The target is an Hpt domain-containing protein from Ramlibacter.

Target sequence: MTQLPPVVPGLDIERGLRQCGGRTPLYQALLRLYLQHSGGFGAELRGALARGDRAAAARMAHTLKGSSAQVGATRIEQLAAELESALRGQARVDDTLAQLAQLEPALSALLAALAPHLAPD

Starting antibody Fv, numbered sequentially along each chain: VH: QVQLQQSGGGLVQPGGSMKIFCAASGFKIRDALADWVRQSPEKGLEWVAEISPAIVPEETYYAESVKGRFTITRDDSKSRMSLQMNSLRAEDTGIYYCSGFFSLNTYWGQGTTVTVSS VL: DIQLTQTPLSLPVSLGDQASISCRSSQSSPNPYVSKFFHWYLQKPGQSPKLLIYKVSNRESGVPDRFSGSGSGTDFTLKISSVEAEDLGVYFCSQEHDGITFGGGTKLEIK

In silico complex, binder last:
């Protein structure tokens, strides 16, 4: 049986569980979906920027912000919100790439911390 | 502004059926953990049913007193949830509130009265 | 099933008094992440319940400092340091654990 550890760096488990009504199996399902869908974010966002598609990049950041809020990944939520804001505004590409460079390692570390405790589907 | 607006309700005979509704504005009901809670003088506040956020496969949960008789559903296109109530009993009489938990905030509808009486 | 027992059922006060309301749960939560999912609501006549204190001791936005919550395990308390007229109404505790359980209510009223 796979269980959540007491502490997962970068994850506010109480917040995530509260949004699931305290139902651990529902929260575990939410975390599995997050792991499955968030791992490619960096590559997809860089691709969108390389083709000049800021609107697509902004939508990707928005999606990560929302899913991160749902699971309680508060650092990733914050970084995705800042990136979305910059992409919808007039930020230079260099500044958005610098923001992505902060977000990618934080996301990778969180997903690596989660994977051993969740069965893949 | 964020709001839950309820509709439906009224008088129904024992054994009858009724559907009540809760529409969200200012946020999408599908993003919330959403509940029905009822209130009566005899029982006070009593949780009735819950539906999960749409990011996971749909899960619904019911209090034992209503299992098999009540069905919570959600219509994402209208940002609305509903409670279908079948085989109604006098003890189902009360004020029914919808409630949503979204983005660390709890929201309540204004309440809808359901009266089950001959 | 978890049951929440509130005491007292009615709490008559004079304005300016300190008030204290207790809520006792019939069982401890076995899941440490949900043991703090304990909340207090105020319901005024003709209104829906409004969240006052969440997760034992955190005041909801706009709730005055005179409200404080405390407790752990099975015993939880709401205190009002100096009762004002706008504080009158019925207070409910709640616990989340696989659904929501509510206490029976405590009516705060003028002597």
């Amino acid at each position: 049986m796979t269980q959540l550890p007491p502490v997962v760096p970068g994850l506010d488990i109480e917040r995530g569980l509260r949004q699931c009504g305290g139902r651990t199996p529902l929260y575990q399902a939410l975390l599995r979906l997050y792991l499955q869908h968030s791992g490619g974010f960096g590559a997809e966002l860089r691709g969108a920027l390389a083709r000049g598609d800021r609107a697509a990049a902004a939508r990707m950041a928005h999606t990560l912000k929302g899913s991160s809020a749902q699971v309680g990944a508060t650092r990733i939520e914050q970084l995705a919100a800042e990136l979305e804001s910059a992409l919808r505004g007039q930020a230079r590409v260099d500044d958005t790439l610098a923001q992505l460079a902060q977000l990618e390692p934080a996301l990778s570390a969180l997903l690596a911390a989660l994977a051993p405790h969740l069965a893949p589907d | 502004q964020v709001q839950l607006q309820q509709s439906g309700g009224g008088l129904v005979q024992p054994g009858g059926s009724m559907k009540i509704f809760c529409a969200a504005s200012g946020f999408k009901i599908r993003d919330a953990l959403a509940d029905w809670v009822r209130q009566s003088p005899e029982k006070g506040l009593e949780w009735v049913a819950e539906i999960s956020p749409a990011i996971v496969p749909e899960e619904t949960y019911y209090a034992e007193s209503v299992k098999g008789r009540f069905t919570i559903t959600r219509d994402d296109s209208k940002s609305r949830m509903s409670l279908q109530m079948n085989s109604l009993r006098a003890e189902d009489t009360g004020i029914y509130y919808c409630s949503g938990f979204f983005s660390l905030n709890t929201y309540w509808g204004q309440g809808t009265t359901v009266t089950v009486s001959s | 099933d978890i049951q929440l027992t509130q005491t007292p059922l009615s709490l008559p006060v004079s304005l300016g008094d300190q008030a204290s309301i207790s809520c006792r749960s019939s069982q401890s939560s076995p899941n440490p992440y949900v043991s703090k999912f304990f909340h207090w609501y105020l319901q005024k006549p003709g209104q829906s319940p409004k969240l006052l204190i969440y997760k034992v001791s955190n005041r909801e936005s706009g709730v005055p400092d005179r409200f404080s919550g405390s407790g752990s395990g099975t015993d939880f308390t709401l205190k009002i340091s100096s009762v004002e007229a706008e504080d009158l109404g019925v207070y409910f505790c709640s616990q989340e654990h696989d659904g929501i359980t509510f206490g029976g209510g405590t009516k705060l009223e003028i002597k």

All structures and binding effects here come from model predictions, not experiments.

Round 1 makes VL V34A/F38L in CDR-L1, and computed binding goes up. The starting Fv has no reliably modelled binding mode, while this variant has one. Neither smaller side chain keeps steady contact with the target, so the benefit may be indirect, perhaps through loop shape. Both replacements enter the running best.

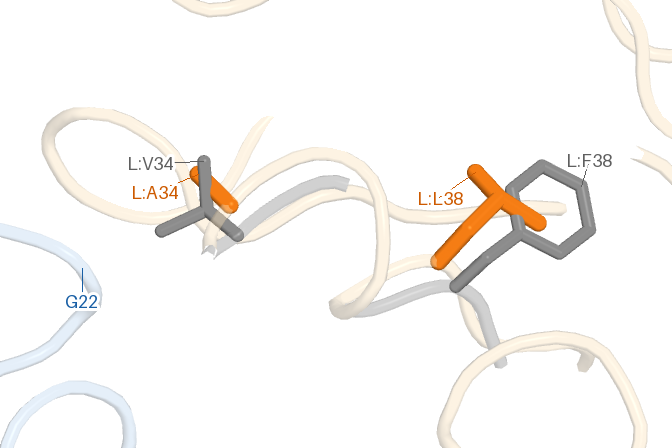
VL V34A/F38L with target G22; close-ups show old side chains in gray, new ones in orange and target residues in blue. Throughout, dashed lines are the polar contacts of just the one model drawn; a bond that most other predictions lack is treated as absent in the text.

Round 2, VH E50Q/F101I with VL E96I, gives a far poorer predicted binder. In the running best, VH E50 and VL E96 form salt bridges with target R23 and R18 respectively, and VH F101 lies against target R18 and Q19. The variant cannot be placed with confidence. Removing acids that face arginines is a plausible cause, though the lost ring could also matter.

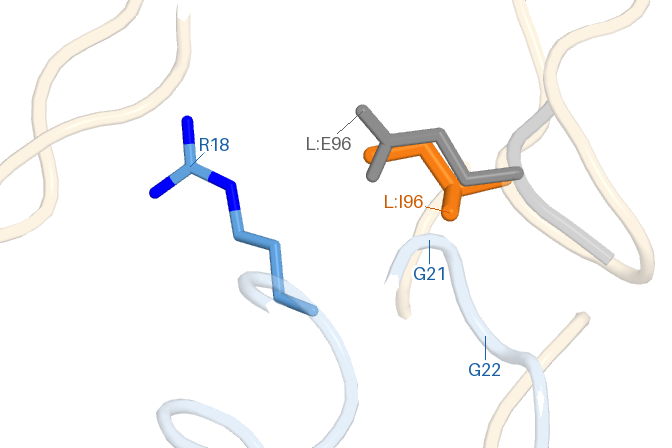
VL E96I with target R18, G21 and G22.

With VH L33F and VL Y33M/D98G in round 3, computed binding goes down sharply and the docking becomes uncertain. VH L33 had touched target C20, and VL D98 had paired with target R23. VL Y33 had covered target I13, E14 and L17 while hydrogen bonding to the P6 backbone, a bond methionine cannot reproduce. Any of the replacements could be responsible.

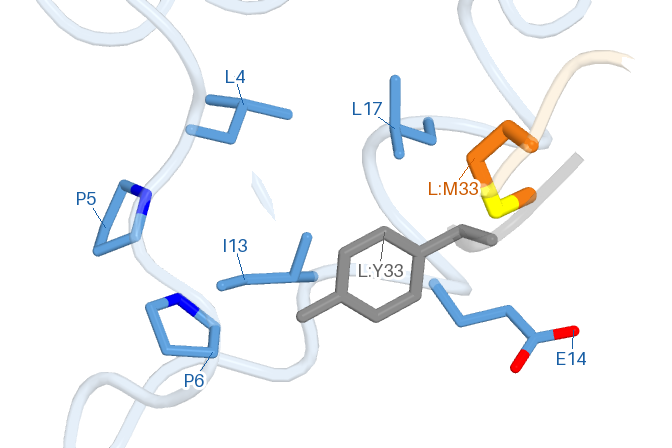
VL Y33M beside target P6, I13, E14 and L17.

Round 4 tries VL N31K alone, which is far inferior by the score. The CDR-L1 asparagine only grazes target L17, G22 and T24, yet lysine leaves no dependable pose. A long, positive side chain may suit this arginine-rich region badly.

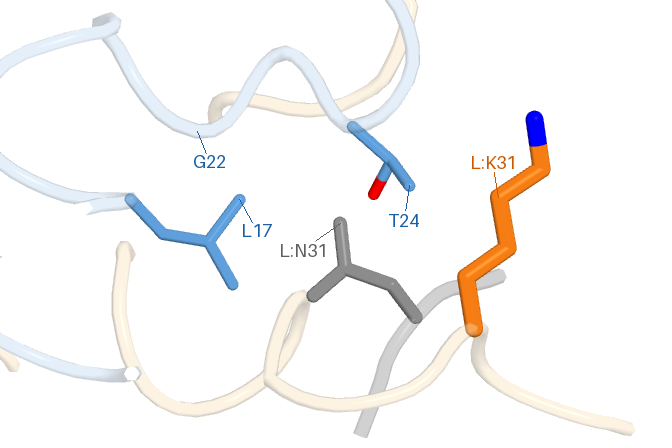
VL N31K near target L17, G22 and T24.

In round 5, VL F37L/G99P yields a poorer predicted binder. VL F37 rests on target E14, L17, R18 and G22, and VL G99 shares a backbone hydrogen bond with target G21. Leucine offers less surface, and proline restricts the backbone and lacks an amide hydrogen. Either might explain why the variant finds no clear position.

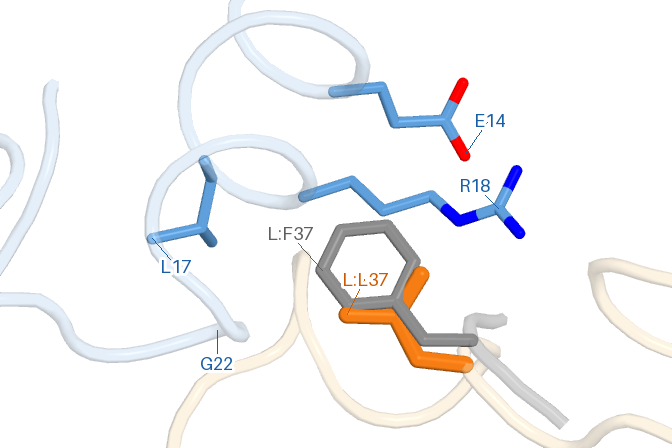
VL F37L, laid onto the earlier pose, with target E14, L17, R18 and G22.

Round 6, VL Y33W/E96R, leaves computed binding about level. Tryptophan covers target P6, I13, E14 and L17 but lacks the tyrosine's hydrogen bond. VL R96 gives up the salt bridge to target R18, bonds to the G21 backbone and lies against G22 and the like-charged R23. The pose shifts, bringing VH L33 onto target R23 and L26 while VH S52 leaves L26. Gains and losses may cancel, and the running best stands.

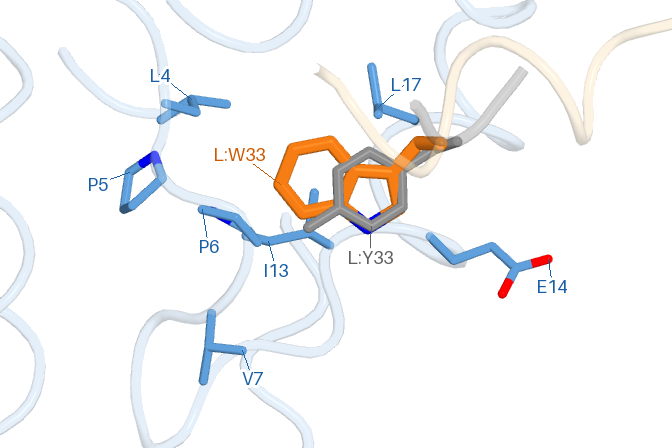
VL Y33W with target P6, I13, E14 and L17.

VH L33M/S103Y plus VL G99N, in round 7, is far inferior by the score. The original residues touch target C20, brush Q19 and bond to the G21 backbone, respectively. Crowding along this short stretch is possible, especially from the tyrosine, but there is no trustworthy pose to confirm it.

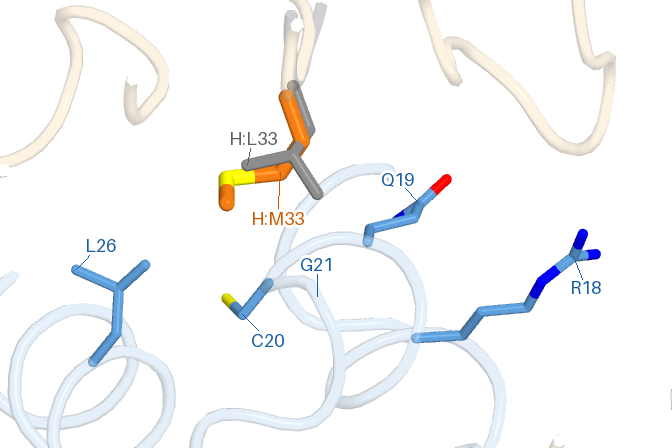
VH L33M among target R18, Q19, C20, G21 and L26.

Round 8 brings VH R30K/S52L/E58P, and the result is a better predicted binder. In CDR-H2, serine 52 touched only target L26, whereas leucine spans P25 and L26, a good match for that nonpolar surface. VH 30 and 58 make no lasting contact before or after. The pose also moves: VH D35 gains a salt bridge to target R23 and VH L33 settles on R23 and L26, while VH I55 leaves target Q70. Credit cannot be divided, and all three are carried forward.

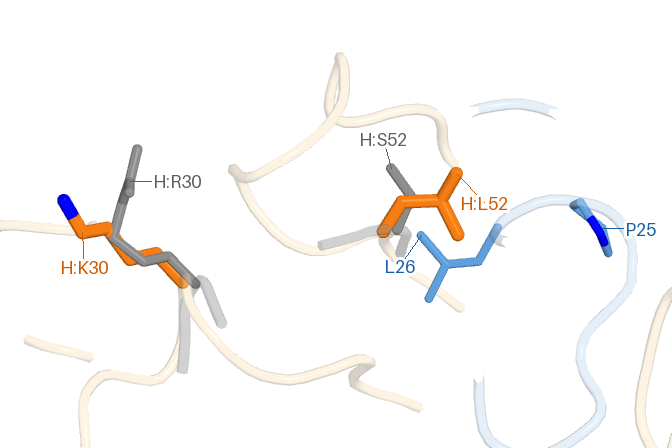
VH S52L and R30K with target P25 and L26, the old binder laid onto the new pose.

VL N31G, in round 9, is about equal by the score. Asparagine now rests on target L4, while glycine just brushes Q3, and VL Y33 gains contacts with target P6 and the P5 backbone. Taken with round 4, this suggests the position tolerates losing its side chain better than gaining a long, charged one. Asparagine stays.

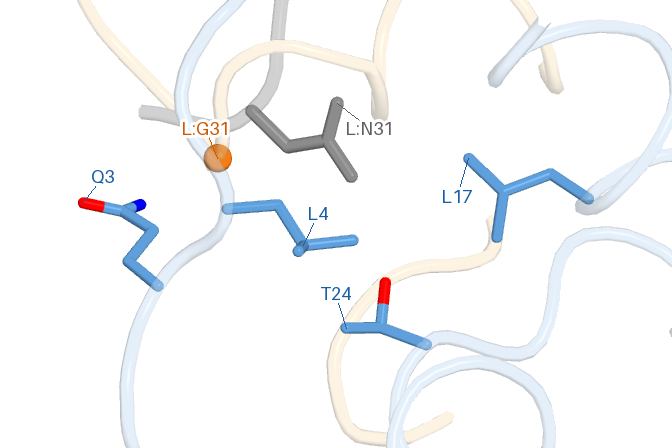
VL N31G near target Q3, L4, L17 and T24.

Round 10 tests VH L104F, and computed binding goes down steeply. This CDR-H3 leucine makes only glancing contact with target R18 and Q19, but with phenylalanine no convincing complex forms. The rigid ring may not fit, or may distort the loop.

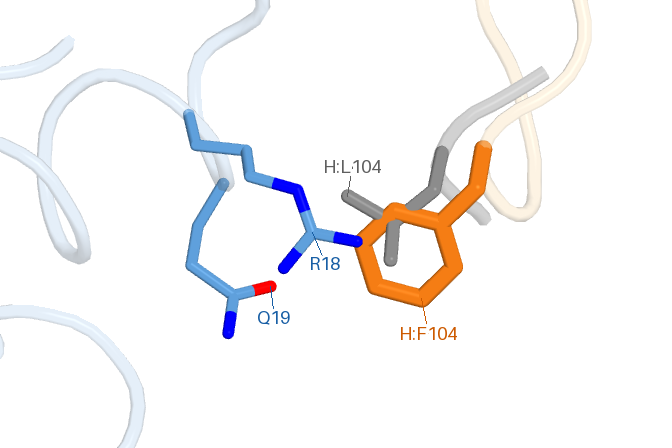
VH L104F, laid onto the earlier pose, beside target R18 and Q19.

Round 11's VH F101Y is a poorer predicted binder. Both rings lie on target C20 and G21, and the added hydroxyl finds no hydrogen bond to the target. Elsewhere, VL N31 loses target L4 and VL K55 loses its salt bridge to target E14, so a small disturbance may spread across the interface.

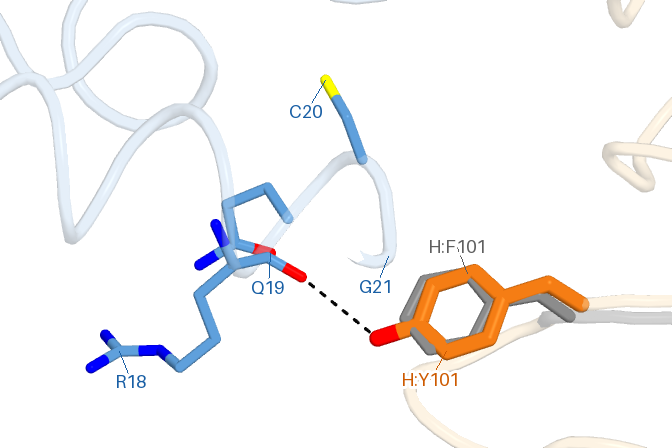
VH F101Y with target R18, Q19, C20 and G21.

With VL K55Y in round 12, computed binding hardly moves. The CDR-L2 lysine pairs with target E14 but sits near the positive R18. Tyrosine instead lies along R18 and bonds to its backbone, apparently an even trade. The running best keeps lysine.

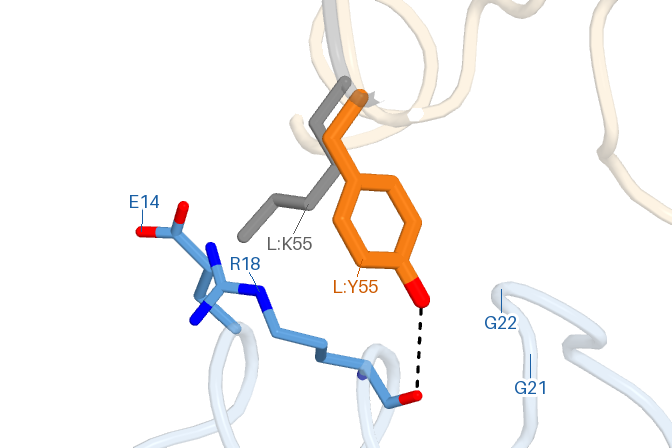
VL K55Y near target E14 and R18.

Round 13, VL G99H, is superior by the score and becomes the running best. In the current pose this CDR-L3 glycine has no steady partner, and histidine only skims target R23, while the bridge from VL K55 to target E14 disappears. These contacts do not explain the gain.

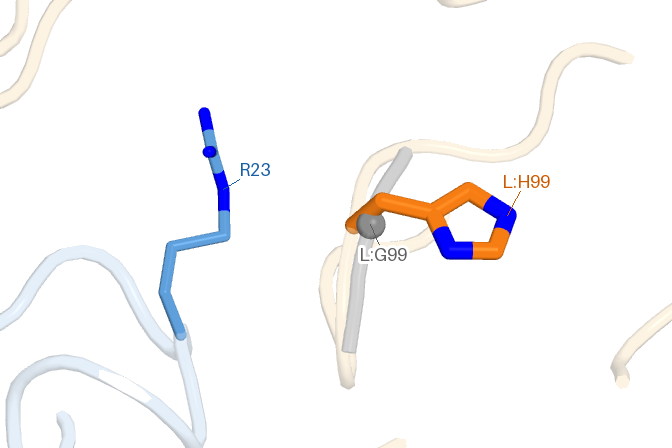
VL G99H next to target R23.

In round 14, VH I55V with VL I100F makes a much poorer predicted binder. VH I55 sits on target L30, whereas the shorter valine scarcely reaches L30 and L33. VL 100 contacts target R23 as either residue. Looser hydrophobic packing or extra bulk beside the arginine could be the cost.

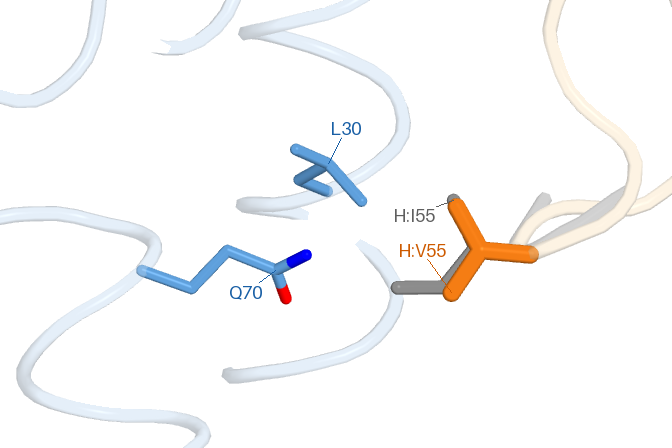
VH I55V with target L30 and Q70.

Round 15 combines VH E59K with VL I100S, and computed binding goes up. VL I100 merely leaned on target R23, while serine hydrogen bonds to it, offering the charged group a polar partner. VH 59 has no steady contact in either form, though its charge reversal could still contribute. Both replacements are kept.

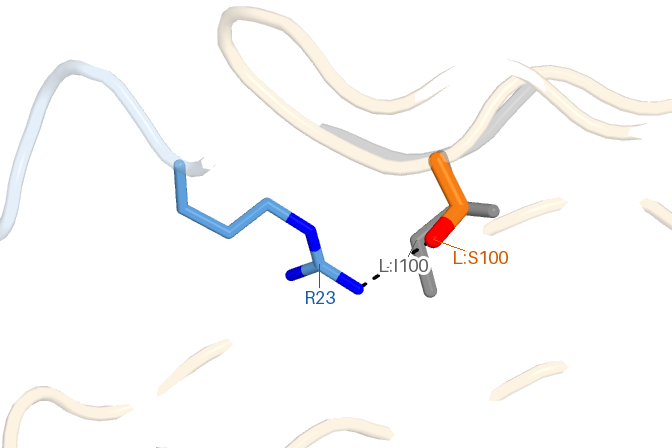
VL I100S beside target R23.

VH P53Y/I55G with VL D98N, in round 16, is far inferior by the score. VH 53 still touches target L26, but glycine 55 abandons L30, and VH V56 loses L26, A29 and L30. VL 98 stays in faint contact with target R23, T24 and P25. As in round 14, a smaller VH 55 accompanies a large drop, which points to the hydrophobic patch without isolating it.

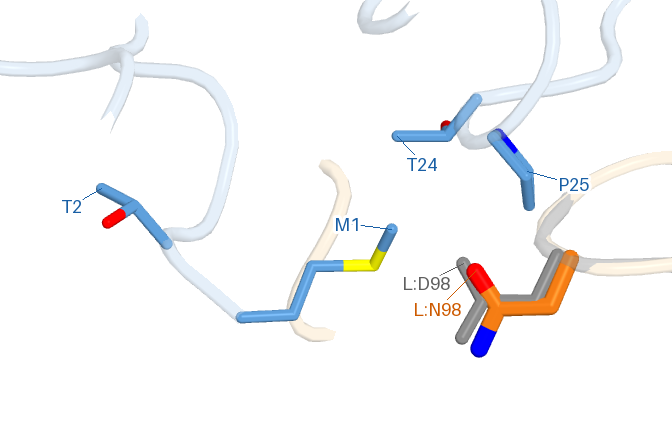
VL D98N near target M1, T2, T24 and P25.

Round 17, VH L52R with VL H97A, is neither a better nor a poorer predicted binder. VH 52 exchanges its packing on target P25 and L26 for a salt bridge to target D121, and VH Y61 also leaves P25. VL 97 keeps its hydrogen bond to target T24, which runs between backbones and needs no histidine. Neither replacement is adopted.

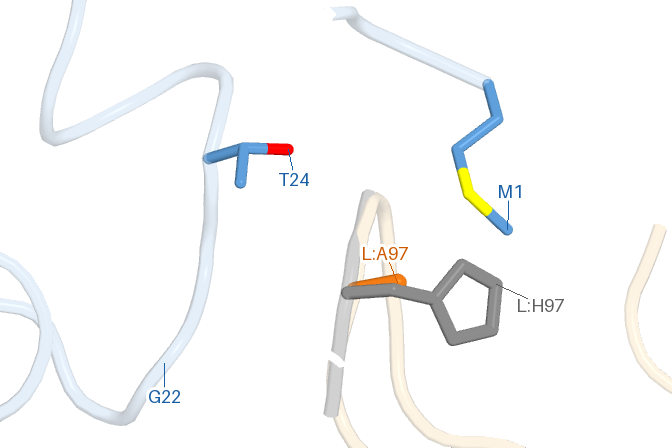
VL H97A with target M1, G22 and T24.

The best design overall is the one from round 15, carrying VH R30K/S52L/E58P/E59K and VL V34A/F38L/G99H/I100S. It is a far better predicted binder than the start and has a confidently modelled interface.

Final sequence: VH: QVQLQQSGGGLVQPGGSMKIFCAASGFKIKDALADWVRQSPEKGLEWVAEILPAIVPPKTYYAESVKGRFTITRDDSKSRMSLQMNSLRAEDTGIYYCSGFFSLNTYWGQGTTVTVSS VL: DIQLTQTPLSLPVSLGDQASISCRSSQSSPNPYASKFLHWYLQKPGQSPKLLIYKVSNRESGVPDRFSGSGSGTDFTLKISSVEAEDLGVYFCSQEHDHSTFGGGTKLEIK

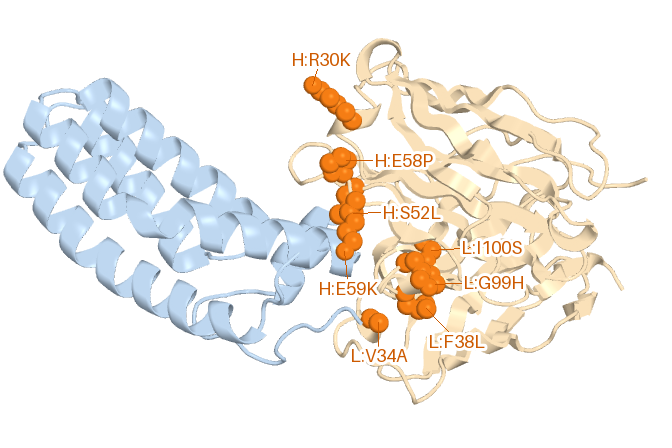
The final complex, with the target in pale blue, the binder in pale orange and side chains that differ from the start as orange spheres.

The predictions favor an acidic, polar setting for target R23: salt bridges from VH D35, VH E50 and VL E96, plus a hydrogen bond from VL S100. Beside it, target T24 bonds to VL N31 and the backbone of VL 97. The nonpolar patch of target P25, L26, A29, L30 and L33 suits hydrophobic side chains, supplied by VH L33, L52, P53, I55, V56 and Y61.

Along target I13 to G22, the models favor rings at VL 33, VL 37 and VH 101, with phenylalanine preferred over tyrosine at the last, and leucine at VH 104. VL K36 and K55 both pair with target E14 in the final model, although tyrosine serves about as well at VL 55.

The clearest things to avoid, each lowering computed binding on its own, are lysine at VL 31, phenylalanine at VH 104 and tyrosine at VH 101. Shrinking VH 55 and swapping the acids around target R23 for neutral residues also look unfavorable, but that evidence comes only from combined replacements.